A binder for the Endospore appendages core domain-containing protein from Bacillaceae had to grip a site built from loops and short stretches of strand. The surface offered mostly small or aliphatic side chains, interspersed with hydroxyl, amide and carboxylate groups. The chemical problem was to cover its nonpolar parts without leaving polar groups buried and unpaired.

The target sequence, possibly one domain of the protein, was: MSSCNCSTTTLSCCPEKIFVQDQVCTPWQAVGDATAVTIPLFQNNINQNIIGTGFVKYEVGSATLPIQIVFLNSAGGTINTETVTLGSSLAFTIRRFDVIQAIIPIGADILFQGEFCITTRYSV

The starting design, a helical minibinder of 68 residues, was: SNAVRAVAEEVIEVFGRPRIKRKFRQMSEEELREFIWDALKETFGSVFSEREMRELFQRVFEGVKANQ

No affinity was measured for these designs, and all structures and outcomes were computed predictions. Each variant was made from, and compared with, the best design so far, called the parent.

## Trial 1: Glu10 to Asp

In binder helix 1, Glu10 hydrogen-bonded to target Ser62 and lay against target Leu65. Shortened to Asp, it gave a variant that came out behind in the prediction. No reliable pose emerged, but since the charge was conserved, lost reach was the likely cause.

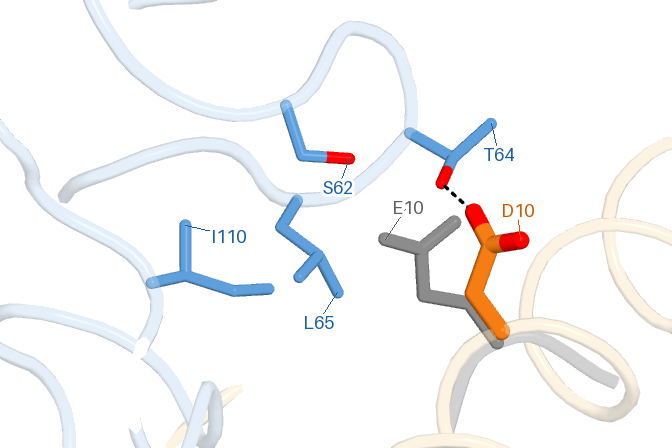
Glu10 to Asp is shown with the old side chain in gray, the new one in orange, and target Ser62, Thr64, Leu65 and Ile110 in blue. Here and below, any dashes link polar atoms that lie close in one sampled model; some don't hold up in repeat predictions, and the text doesn't count them.

## Trial 2: Leu40 to Tyr

Binder Leu40, in helix 3, only grazed target Ile106. Its mutation to Tyr fell behind the parent, and the binder could not be placed with confidence. A larger, polar ring may have disturbed the packing behind the binding face.

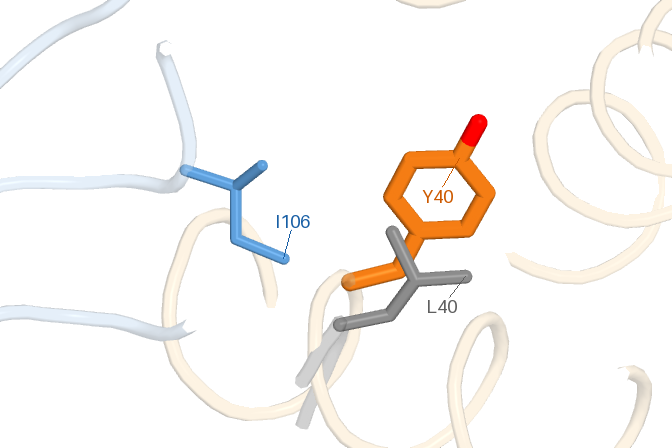
Leu40 to Tyr is shown beside target Ile106.

## Trial 3: Val14 to Met

Met replaced binder Val14, a helix 1 residue resting on the target loop at Ile106, Gly107 and Ala108. The prediction put this variant behind. Its contacts were uncertain, though a long, flexible chain plausibly fitted the loop less well than a compact, branched one.

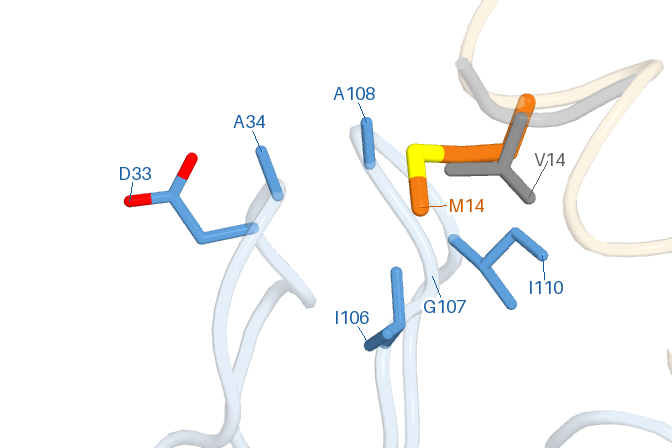
Val14 to Met is shown with target Ala34, Ile106, Gly107, Ala108 and Ile110.

## Trial 4: Thr43 to Ser

Thr43, in binder helix 3, sat against target Pro105 and Ile106, and its backbone hydrogen-bonded to target Gln68. With Ser here, the design came out far ahead and became the parent.

Ser43 kept those contacts and added a hydrogen bond to the backbone of target Ile106. Elsewhere, binder Val47 met target Pro66, while binder Phe35 left target Ala34. Removing the methyl group probably let the hydroxyl approach the loop backbone and satisfy a polar group amid nonpolar surroundings.

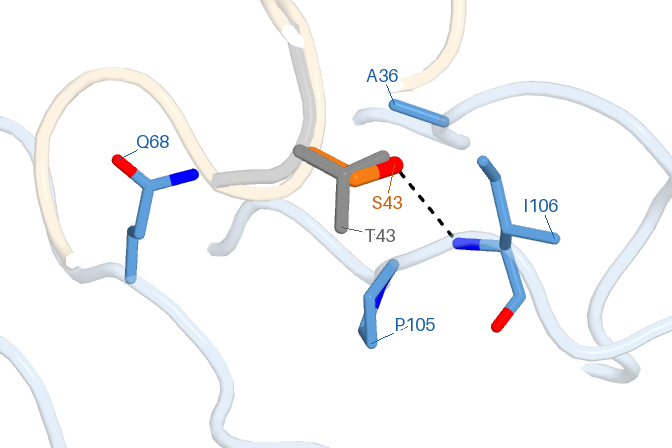
Thr43 to Ser is shown among target Ala36, Gln68, Pro105 and Ile106.

## Trial 5: Glu42 to Met

Binder Glu42, in helix 3, touched target Ala36 and bonded through its backbone to target Gln68. The Met variant finished level with the parent and was not kept. It retained the backbone bond but lost the Ala36 contact, while binder Ala39 and Leu40 settled against target Thr35 and Ile106, respectively. The side chain here appeared to matter little.

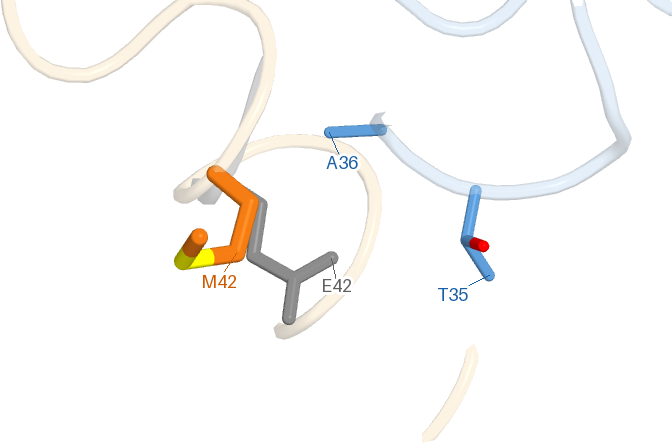
Glu42 to Met is shown near target Thr35 and Ala36.

## Trial 6: Glu10 to Arg

In this parent, binder Glu10 hydrogen-bonded to target Ser62 and Thr64 and leaned on target Leu65. Reversing its charge with Arg left the prediction about the same, so Glu stayed. Arg10 lost both hydrogen bonds but still reached Leu65. Together with the Asp result, this suggested that length counted for more than charge.

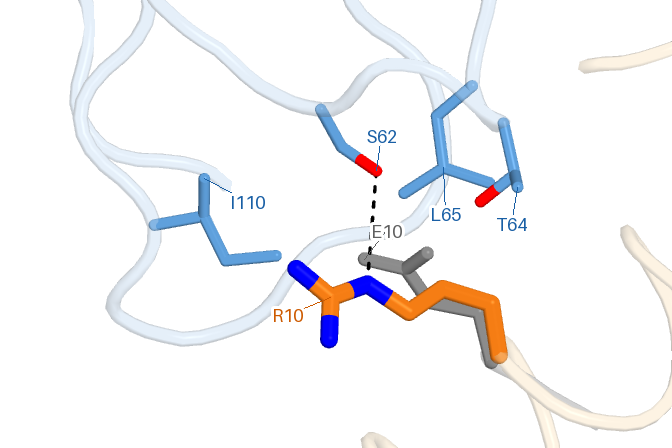
Glu10 to Arg is shown with target Ser62, Thr64, Leu65 and Ile110.

## Trial 7: Glu10 to Gln, Val11 to Phe and Leu40 to Val

Three binder residues changed together. Glu10, which engaged target Ser62, Thr64 and Leu65, became Gln; Val11, which pressed on target Ile106 from helix 1, became Phe; and Leu40, at the fringe of Ile106, became Val. The combination came out far behind, with no dependable pose. Crowding of Ile106 by the new ring was one possibility, but no single mutation could be blamed.

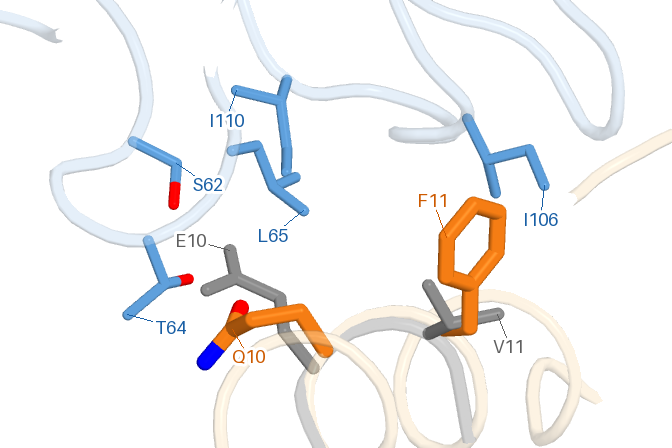
Glu10 to Gln and Val11 to Phe are laid onto the parent's pose, with target Ser62, Thr64, Leu65, Ile106 and Ile110.

## Trial 8: Ser43 to Leu

Leu took the place of binder Ser43, which nestled against target Pro105 and Ile106 and bonded to target Gln68 and the Ile106 backbone. This design trailed the parent by a wide margin and had no trustworthy placement. Leu lacks a hydroxyl and was probably too large for the space.

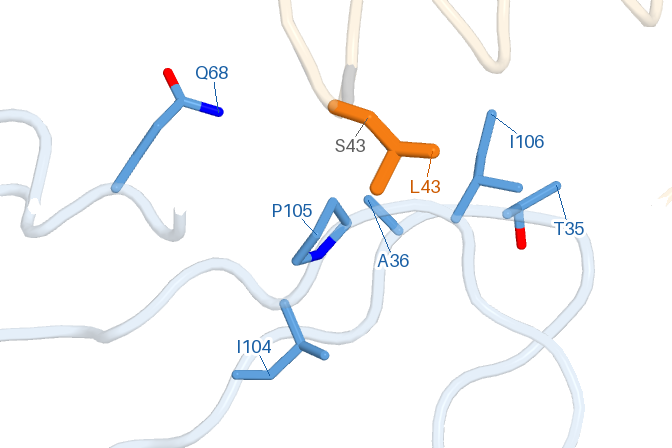
Ser43 to Leu is laid onto the parent's pose, near target Gln68, Ile104, Pro105 and Ile106.

## Trial 9: Phe44 to Arg

Binder Phe44, in helix 3, covered target Leu65 and Pro105. Mutation to Arg left the design far behind in the prediction. No bound arrangement was well defined; presumably a charged group, which is costly to strip of water, suited this nonpolar patch poorly.

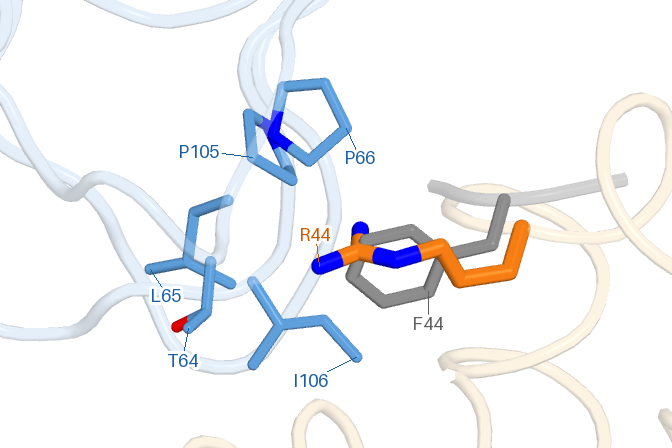
Phe44 to Arg is shown with target Thr64, Leu65, Pro66, Pro105 and Ile106.

## Trial 10: Ser43 to Arg

Binder Ser43, in contact with target Gln68, Pro105 and Ile106, was changed to Arg. The variant came out far behind, and its position on the target was unresolved. With Thr, Leu and Arg all behind Ser, a tight limit on size was the simplest inference.

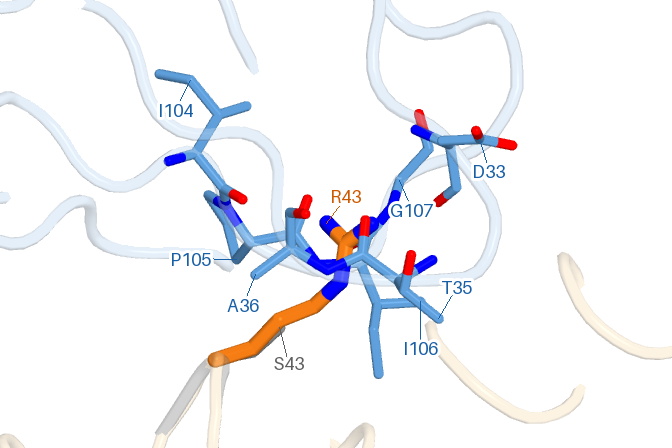
Ser43 to Arg is laid onto the parent's pose, near target Thr35, Ala36, Pro105 and Ile106.

## Trial 11: Glu10 to Gln, Val14 to Phe and Ile20 to Gln

Gln replaced binder Glu10, the partner of target Ser62, Thr64 and Leu65, and also binder Ile20, which touched target Ala34 from helix 2. Phe replaced binder Val14, which lay along target Ile106 to Ala108. Together they put the design far behind.

Gln10 lost the Thr64 bond, Phe14 lost Gly107, and Gln20 only skimmed Ala34, although binder Ser46 gained a backbone bond to target Gln68 and contact with target Thr81. The fit seemed to loosen at all three positions, and their effects could not be separated.

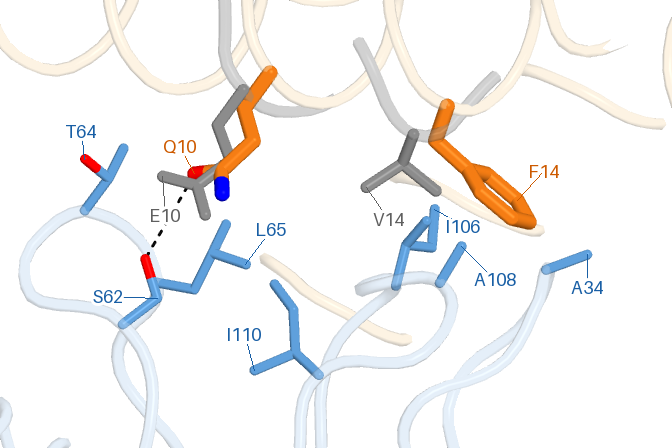
Val14 to Phe and Glu10 to Gln are shown with target Ser62, Thr64, Leu65, Ile106 and Ala108.

## Trial 12: Val14 to Ile

Ile replaced binder Val14 against target Ile106, Gly107 and Ala108. The variant came out ahead in the prediction and was carried forward. Ile14 held those contacts and extended to target Ile110, while binder Ala39 met target Thr35. Unlike Met or Phe, Ile shares Val's branch next to the backbone, so it probably added nonpolar surface while preserving the fit.

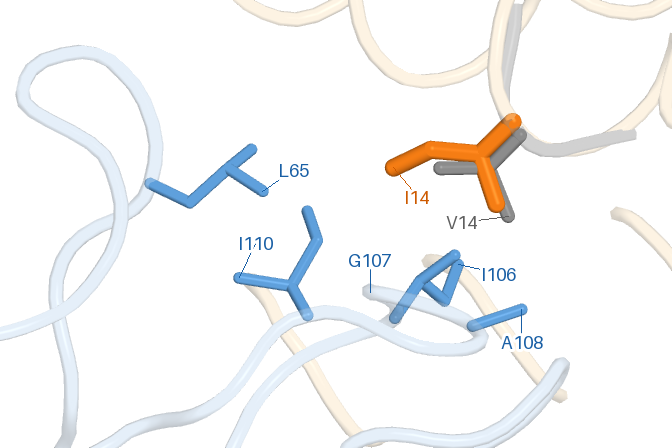
Val14 to Ile is shown with target Leu65, Ile106, Gly107, Ala108 and Ile110.

## Trial 13: Phe15 to Ala

From helix 1, binder Phe15 spanned target Ala34 and Ile106. Cutting it back to Ala dropped the design far behind. Ala15 made no lasting contact, and binder Ser43 lost its packing against Ile106. New contacts from binder Arg19, Ile20 and Phe35 did not compensate, suggesting that the ring both covered the target and supported its neighbours.

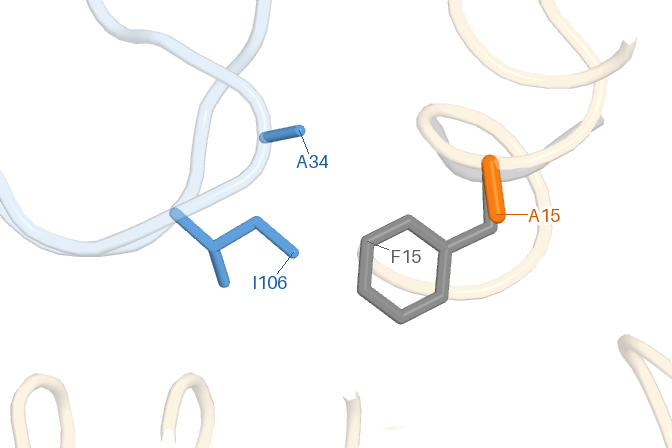
Phe15 to Ala is shown with target Ala34 and Ile106.

## Trial 14: Lys23 to Arg

Binder Lys23, in helix 2, had no persistent contact with the target. Exchanging it for Arg made no clear difference, and the parent stood. Arg23 merely brushed target Ala34, consistent with a peripheral position.

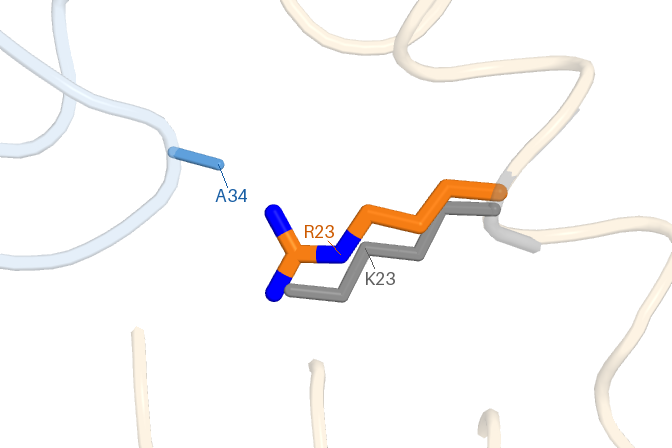
Lys23 to Arg is shown near target Ala34.

## Trial 15: Ser46 to Thr

Ser46, in binder helix 3, hydrogen-bonded to target Gln68. The Thr variant roughly tied with the parent and was set aside. It kept the bond and touched target Thr81, and binder Arg19 gained a salt bridge to target Asp33. Either hydroxyl apparently served, and the added contacts brought no evident benefit.

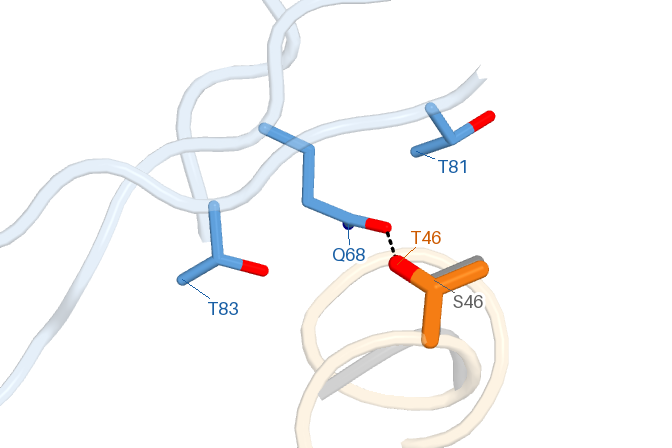
Ser46 to Thr is shown with target Gln68, Thr81 and Thr83.

## Trial 16: Arg17 to Lys, Glu30 to Gly and Glu42 to Lys

Binder loop residue Arg17, which formed a salt bridge with target Asp109 and bonded to the backbone of target Ala108, became Lys. In binder helix 3, Glu30, with no regular target contact, became Gly, and Glu42, which contacted target Ala36 and Gln68, became Lys. The prediction placed this variant ahead, and it became the parent.

Lys17 kept the salt bridge and lay against Ala108 and Asp109, Lys42 kept only the backbone bond to Gln68, and Gly30 remained uninvolved. Binder Ser46 gained a backbone bond to Gln68, and binder Phe35 shifted from target Thr35 to Ala34. Binder Ile14 and Ile20 lost target Ile110 and Ala34, respectively. These mixed changes neither explained the gain nor singled out one mutation.

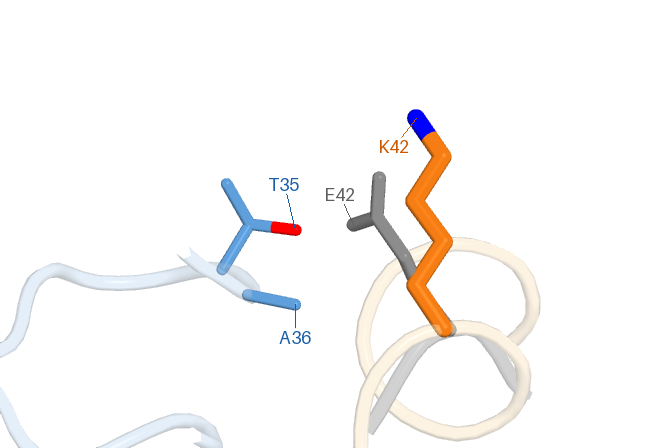
Glu42 to Lys is shown near target Thr35 and Ala36.

## Trial 17: Arg19 to Asn

Binder Arg19, in helix 2, also formed a salt bridge with target Asp109. With Asn in its place, the design came out about even and was not adopted. Asn19 had no stable contact, while binder Ile20 regained target Ala34. The bridge may have been redundant beside that of binder Lys17.

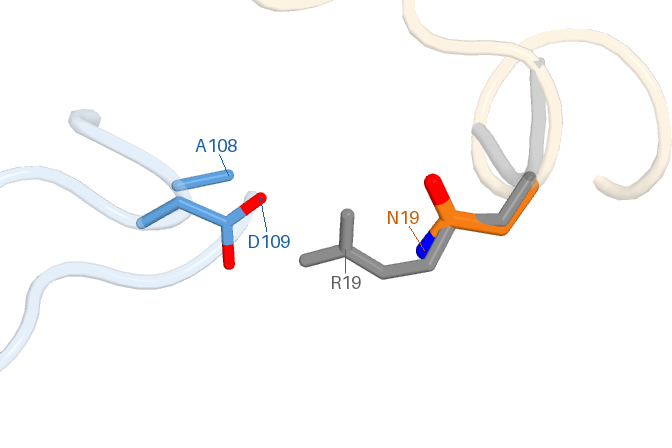
Arg19 to Asn is shown with target Ala108 and Asp109.

## Trial 18: Lys17 to Leu

Binder Lys17, which rested on target Ala108 and paired with target Asp109, was mutated to Leu. The prediction hardly moved, and the parent was retained. Leu17 touched only Ala108, and binder Ile20 again met target Ala34. One positive partner for Asp109, here binder Arg19, may have been enough.

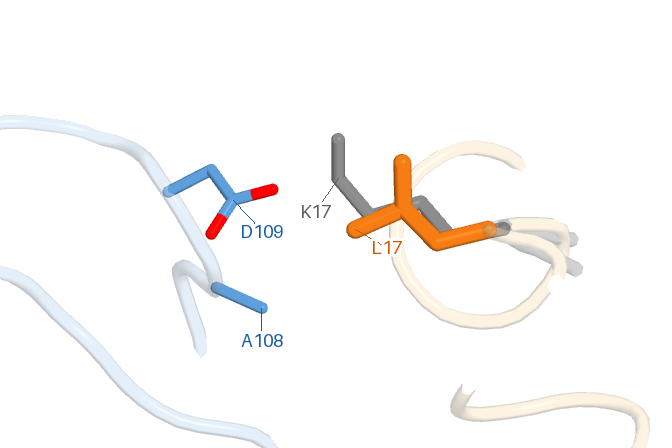
Lys17 to Leu is shown with target Ala108 and Asp109.

## The design and its interface

The best design overall was that of trial 16, which came out far ahead of the start and had a confidently predicted interface. It carried Val14 to Ile, Arg17 to Lys, Glu30 to Gly, Glu42 to Lys and Thr43 to Ser.

Its sequence was: SNAVRAVAEEVIEIFGKPRIKRKFRQMSEGELREFIWDALKKSFGSVFSEREMRELFQRVFEGVKANQ

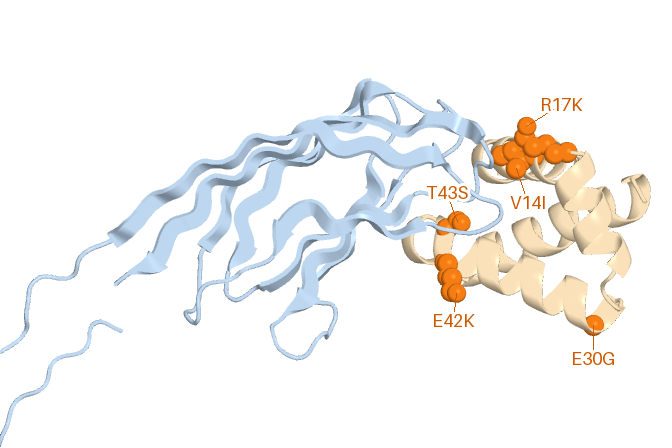
The whole final complex is shown with the target in pale blue, the binder in pale orange, and side chains that differ from the start as orange spheres.

The predictions favored a binder that surrounded target Ile106 with nonpolar side chains, supplied by binder Val11, Ile14, Phe15, Ala39 and Leu40, and bonded to its backbone through a small Ser at position 43. They preferred the branched Ile at binder position 14, Phe at 15 over target Ala34 and Ile106, and Phe at 44 over target Leu65 and Pro105.

The rim was more permissive. Binder position 10 seemed to need enough length to reach target Leu65, position 46 accepted either Ser or Thr beside target Gln68, and position 42 bonded to Gln68 through its backbone with each side chain tried. Either salt bridge to target Asp109 could be spared, though removing both was not tested.

The changes to avoid, according to the predictions, were bulk at binder position 43, trading the rings at 15 and 44 for Ala and Arg respectively, Met at 14, Tyr at 40 and the short Asp at 10.